A nanobody against a Patescibacteria ATP synthase delta/epsilon domain protein

The starting design was a 118-residue nanobody (VHH) directed at the ATP synthase F1 complex delta/epsilon subunit N-terminal domain-containing protein from the Patescibacteria group. All structures and binding changes described here were computed, and none was measured in the lab.

Target sequence: MELQLTIRSREGVLFTDTVQSLTAKNSSGTFDILPEHENFITLVDESVAVTTSAGQRITIPISNALLKVSRNQVSIYLGIRK

Starting design: QVQLQESGGGLVQPGGSLRLSCAASGSKLGDHTVGWYRQVPGKERELVATIFLLDLTAFADSARGRFTISRGNAKNTVYLQMNNLKPEDTAVYYCWSRRIRSPGKETWGQGTQVTVSS

Co-folded model of the target and the binder:
Amino acid sequence: MELQLTIRSREGVLFTDTVQSLTAKNSSGTFDILPEHENFITLVDESVAVTTSAGQRITIPISNALLKVSRNQVSIYLGIRK
Amino acid sequence: QVQLQESGGGLVQPGGSLRLSCAASGSKLGDHTVGWYRQVPGKERELVATIFLLDLTAFADSARGRFTISRGNAKNTVYLQMNNLKPEDTAVYYCWSRRIRSPGKETWGQGTQVTVSS
Repeated sequence: MELQLTIRSREGVLFTDTVQSLTAKNSSGTFDILPEHENFITLVDESVAVTTSAGQRITIPISNALLKVSRNQVSIYLGIRK
Repeated sequence: QVQLQESGGGLVQPGGSLRLSCAASGSKLGDHTVGWYRQVPGKERELVATIFLLDLTAFADSARGRFTISRGNAKNTVYLQMNNLKPEDTAVYYCWSRRIRSPGKETWGQGTQVTVSS
């Protein structure tokens, strides 16, 4: 079971892939998302770290983005404000 | 069809820096995801850094804080700036690209050797 990660901007999809897990940071601290995670929406900052299907960990620097989890779909929206 | 050529590899002492270049011919890279993998003989390739549209980037843990990736002004070149190099960074570095919405259709360069040794 894996997550579908999509990173979007106003210009469209910038990144889409299947990943094993995701780690991000919001105002409450660092958190992990695994498959079958409860739905929620939060603002994230600094970076998103993912474990790829091959097991390699990568970090994607971001700032002030919206993250939405629904079932096994994680969507990150860049450039929501100005 | 894009064709990729890496350059900028070489021998460097620990703590040193190198700037790798990936130059495209055949088409520009402005609508491509572009990145760098590296391979030590006998091991699998590992991702080092990737740059997406709007300069969104991704880095392997081994590269965080030491490497940066950027696009050139003409959108046909991508650079990997490698700082504070360590012996474990010794590898053949490959540039690759694909169109942002075409997974599985990657183009690879031939590789450039980076050797970090005293």

Residues are numbered sequentially along each chain, without an antibody numbering scheme. The binder sat against target strands, mainly through CDR2. Its F52 lay against target F15, L53 against L14, L54 against E11 and L14, and L56 against I7, L14 and I60. Binder F59 formed a backbone-to-backbone hydrogen bond with target T59 and rested on P61.

From the framework, L47 hydrogen-bonded through its backbone to target Q56 and contacted target I58, while D61 and R64 met target R57 and T59, respectively. I100 in CDR3 reached target L14. Each candidate was built on and compared with the reference, the best design so far, which began as this starting design.

The first candidate carried L54N in CDR2, where leucine had contacted target E11 and L14. Computationally, it bound comparably to the reference, which was retained. Asparagine kept the L14 contact and lost E11, suggesting that this position did not depend on a hydrophobic side chain.

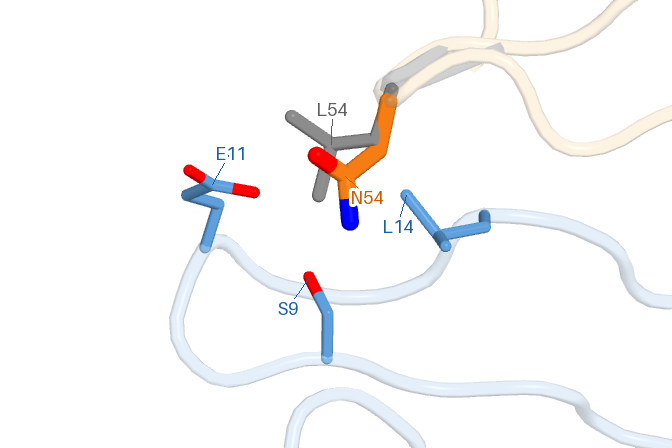
L54N near target S9, E11 and L14, with the old side chain in gray, the new one in orange and target residues in blue. Here and below, any dashes link polar atoms that lie close in one sampled model; a bond that most other predictions lack is treated as absent in the text.

I100V shortened the CDR3 isoleucine that lay against target L14. Predicted binding was unchanged relative to the reference, and the replacement was not kept. Valine only grazed target V13, so the isoleucine's contact with L14 seemed dispensable in this setting.

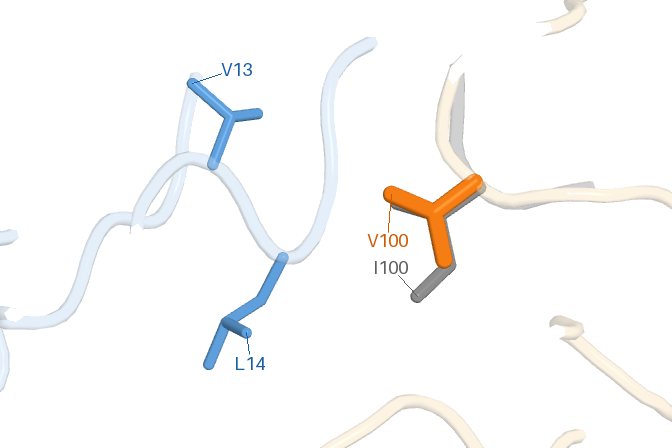
I100V near target V13 and L14.

F59S removed the aromatic ring from the CDR2 residue that paired with target T59 and rested on P61. The change was predicted to be neutral for binding and was set aside. Serine lost the P61 contact but preserved the hydrogen bond to T59. That bond joins backbone atoms, which probably explains why so different a side chain could serve.

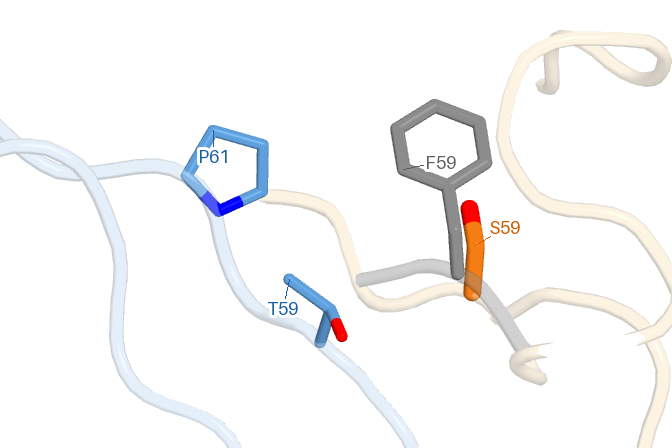
F59S near target T59 and P61.

L53Q put a polar amide in place of the CDR2 leucine beside target L14. In the model, this candidate bound about as well as the reference, which stayed. Glutamine made only a faint contact with L14, implying that close side-chain packing here contributed little.

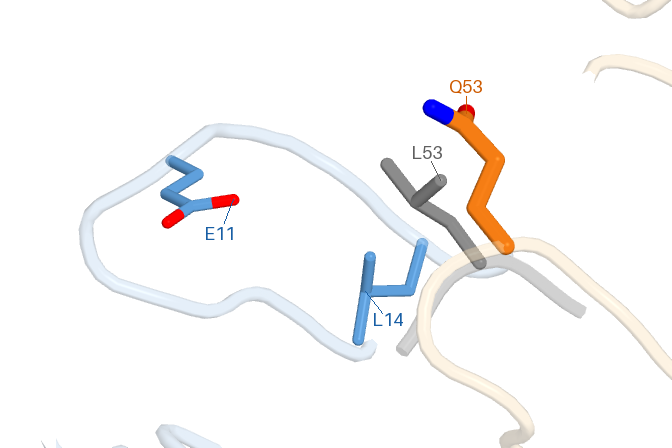
L53Q near target E11 and L14.

L56W enlarged the CDR2 leucine that sat among target I7, L14 and I60. Predicted binding was weakened relative to the reference, and the candidate was dropped. The model could not place it reliably, so its contacts were unknown. Tryptophan's rigid double ring may have been too bulky for the space among these aliphatic side chains.

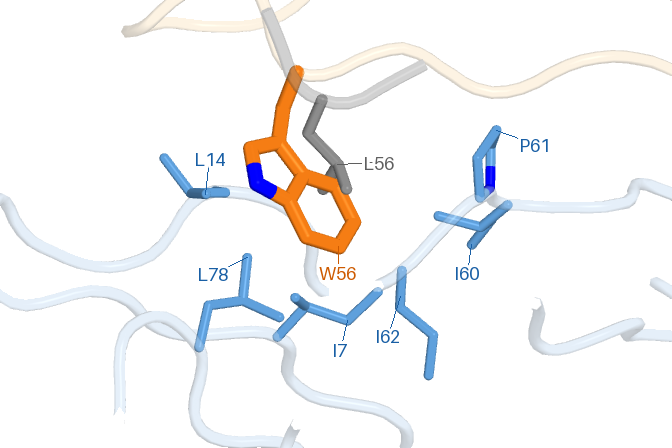
L56W near target I7, L14, I60, P61, I62 and L78.

L54I exchanged the leucine next to target E11 and L14 for its beta-branched isomer. The change was computed to be neutral for binding, and leucine remained. Isoleucine preserved both contacts. Together with the asparagine result, this suggested that position 54 tolerated differences in both shape and polarity.

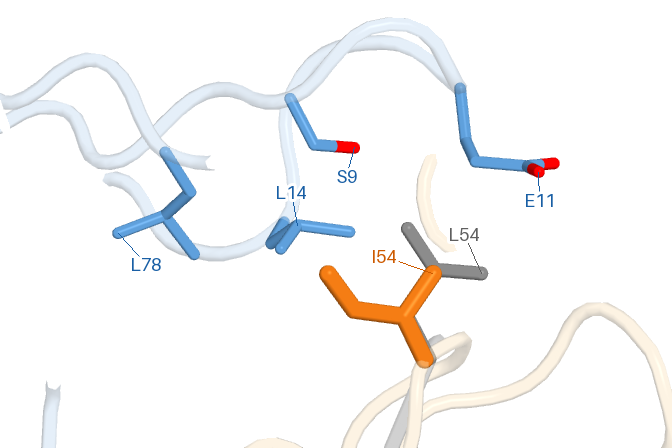
L54I near target S9, E11, L14 and L78.

A58S added a hydroxyl to a CDR2 alanine that lightly brushed target I58, T59 and I60. Computationally, the candidate bound less favorably than the reference and was discarded. No dependable binding arrangement emerged. A hydroxyl close to two isoleucines might have given up water without finding a hydrogen-bond partner.

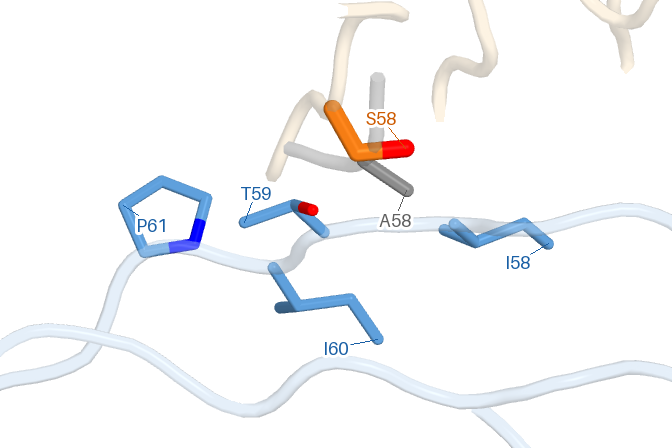
A58S near target I58, T59, I60 and P61.

L56F placed a single aromatic ring where the binder's leucine met target I7, L14 and I60. The prediction was for weaker binding than the reference, so leucine stayed. As with tryptophan, the position of the binder was uncertain. Both rings are hydrophobic, which pointed to size or shape as the likely difficulty.

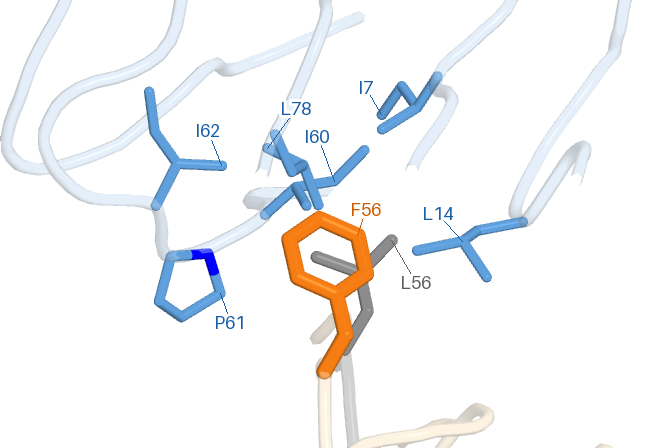
L56F near target I7, L14, I60, P61, I62 and L78.

T57N replaced a CDR2 threonine that skimmed target T59, I60 and P61. The change had no clear effect on predicted binding and was not adopted. Asparagine made the same light contacts, consistent with a position where either small polar residue would do.

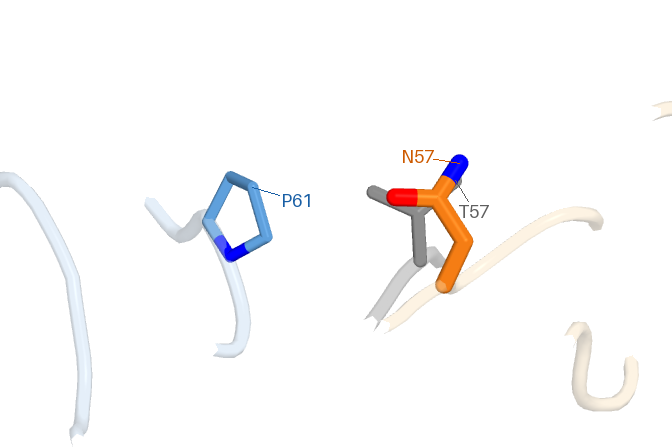
T57N near target P61.

F52M replaced the CDR2 phenylalanine lying against target F15. Computationally, this candidate bound favorably compared with the reference, and it became the new reference. Methionine still contacted F15, so the contacts alone did not explain the gain. Its flexible, unbranched chain may have settled against the target ring more easily.

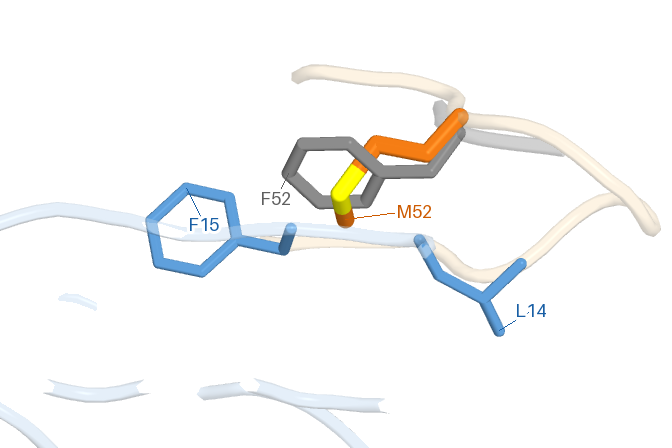
F52M near target L14 and F15.

L53H was then made on the F52M design, in which the binder's leucine only brushed target V13 and L14. Predicted binding was level with the reference, and the replacement was left out. Histidine lay more firmly against L14 without benefit, again suggesting that this side-chain contact counted for little.

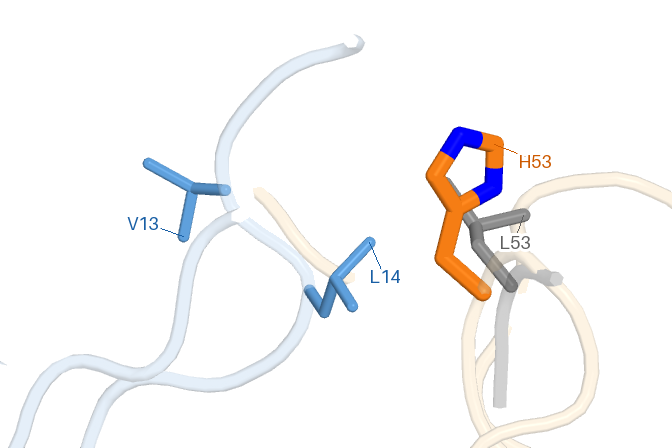
L53H near target V13 and L14.

A58I introduced a larger, branched side chain at the alanine bordering target I58, T59 and I60. The change was predicted to hurt binding and was rejected. The model gave no trustworthy placement. With both serine and isoleucine disfavored, the simplest inference was that little more than a methyl group fitted beside the backbone pairing at binder F59.

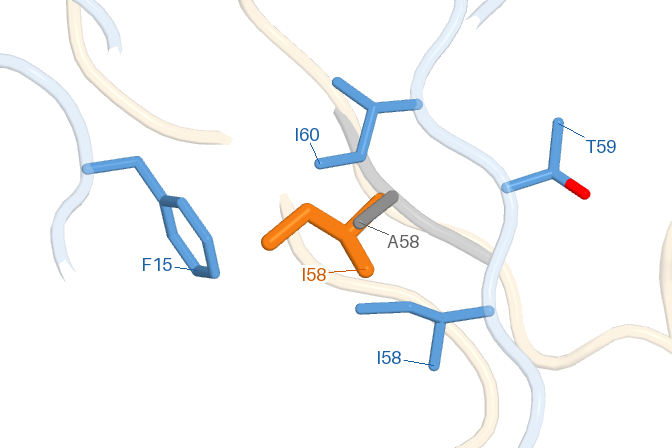
A58I near target F15, I58, T59 and I60.

M52L replaced the newly adopted methionine against target F15. In the model, the candidate bound unfavorably compared with the reference, so methionine was kept. Its docking was too uncertain to assign contacts. Hydrophobicity alone seemed insufficient: leucine's shorter, forked side chain may have fitted a space less well than either extended methionine or flat phenylalanine.

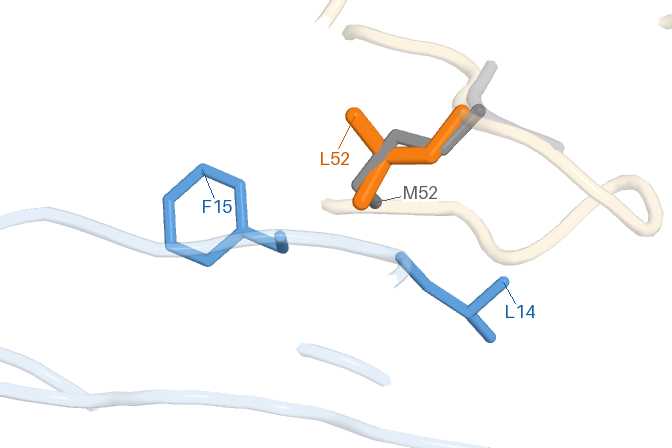
M52L near target L14 and F15.

I100V was tried again, now alongside M52, where the CDR3 isoleucine only grazed target V13. Predicted binding was improved relative to the reference, and F52M/I100V became the new reference. Valine made light contacts along target V13, L14, F15 and T16. Elsewhere, binder L56 lost its contact with target L14, and binder D61 lost target R57. The smaller residue may have allowed a shift in seating that suited the M52 design, since the same replacement had been neutral with F52.

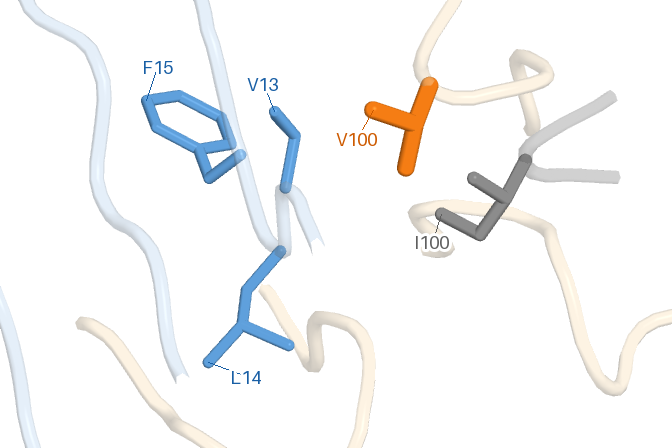
I100V near target V13, L14 and F15.

R101L removed the charge from a CDR3 arginine that had no consistent contact with the target. The change was neutral for modelled binding, and arginine was retained. Leucine just reached target V13 and T16, apparently too lightly to add useful hydrophobic burial.

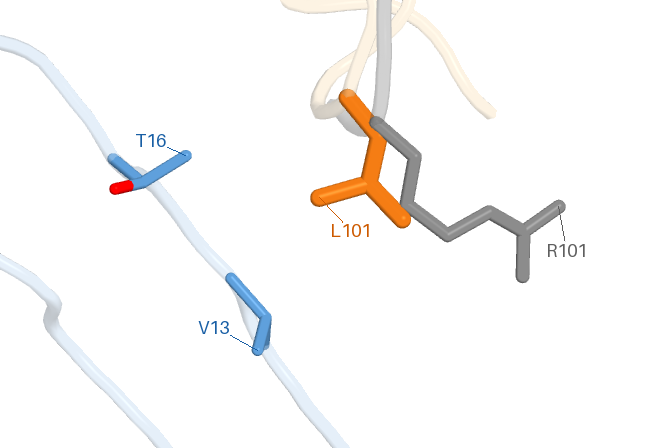
R101L near target V13 and T16.

L53H was revisited on the F52M/I100V design, where the binder's leucine rested against target L14. Computationally, it bound less well than the reference and was not carried forward. Histidine also contacted L14, and the contacts of binder L56 with target L14 and binder D61 with target R57 returned. These contacts did not explain the loss, though their return hinted that histidine, tolerated earlier, might have undone the shift that accompanied V100.

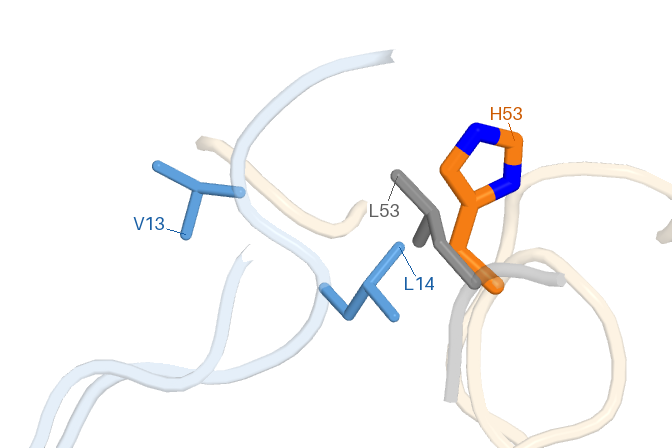
L53H on the F52M/I100V design, near target V13 and L14.

L56W was also repeated on F52M/I100V, where the leucine now nestled among target I7, I60 and L78. Predicted binding was greatly weakened relative to the reference, which stood. Once more the model found no reliable way to seat the binder. Although the leucine's neighbors had changed somewhat, the site still appeared to lack room for an aromatic ring.

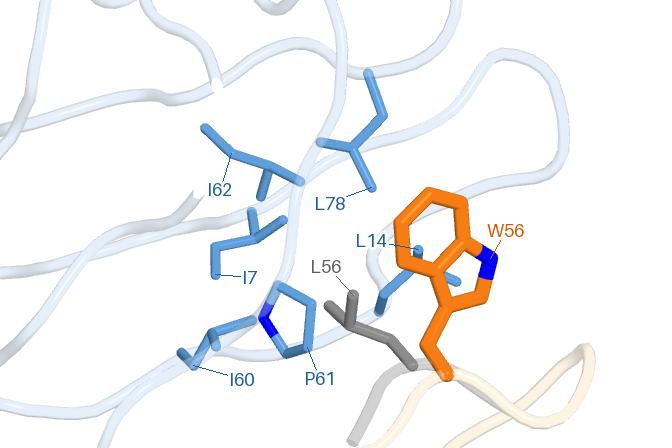
L56W on the F52M/I100V design, near target I7, L14, I60, P61, I62 and L78.

T33V exchanged a hydroxyl for a methyl group on a CDR1 threonine that made only slight contact with target F15. The change was predicted to help binding greatly, and it was adopted. Valine sat firmly against F15. Binder M52 gained a contact with target I60, binder V100 closed onto F15, and binder L53 formed a backbone-to-backbone hydrogen bond with target L14. Because threonine and valine have nearly the same shape, the likely cause was removal of a polar group, letting a hydrophobic cluster close around F15.

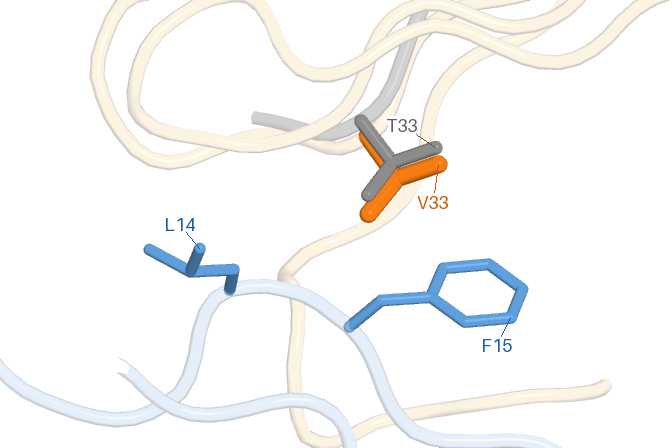
T33V near target L14 and F15.

The best design overall was T33V/F52M/I100V. It was predicted to bind far better than the starting design, and its interface was modelled with confidence.

Final design: QVQLQESGGGLVQPGGSLRLSCAASGSKLGDHVVGWYRQVPGKERELVATIMLLDLTAFADSARGRFTISRGNAKNTVYLQMNNLKPEDTAVYYCWSRRVRSPGKETWGQGTQVTVSS

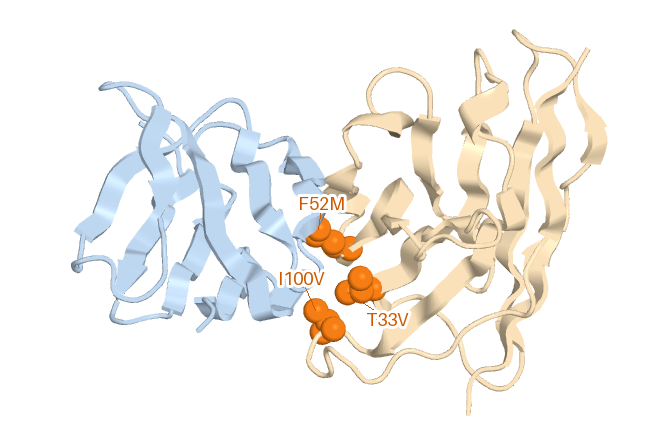
The whole final complex, with the target in pale blue, the binder in pale orange and the side chains that differ from the start as orange spheres.

In this complex, CDR3 extended along the target strand from V13 to D17. Binder R98 formed a salt bridge with target D17 and a hydrogen bond to the backbone of T16, and binder P103 lay against D17. Binder R101 contacted target V13 but also came near the like charge of target R8. Positions 98 and 103 were never varied, and 101 was not retested in this arrangement, so their contributions remained uncertain.

For this target, the predictions favored a close-fitting nonpolar cluster around F15, supplied by valine at binder position 33, methionine at 52 and, with that methionine present, valine at 100. They also favored leucine at binder position 56, facing target I7, I60 and L78, and alanine at 58. Backbone hydrogen bonds flanked these contacts, from binder L53 to target L14 and from binder F59 to target T59, with the untested L47 adding another to target Q56. Binder positions 54, 57, 59 and 101 accepted the alternatives tried, while leucine was the safer choice at 53. The predictions argued against aromatic rings at 56, serine or isoleucine at 58, leucine at 52, histidine at 53 once V100 was in place, and a hydroxyl at 33 beside the target's F15 ring.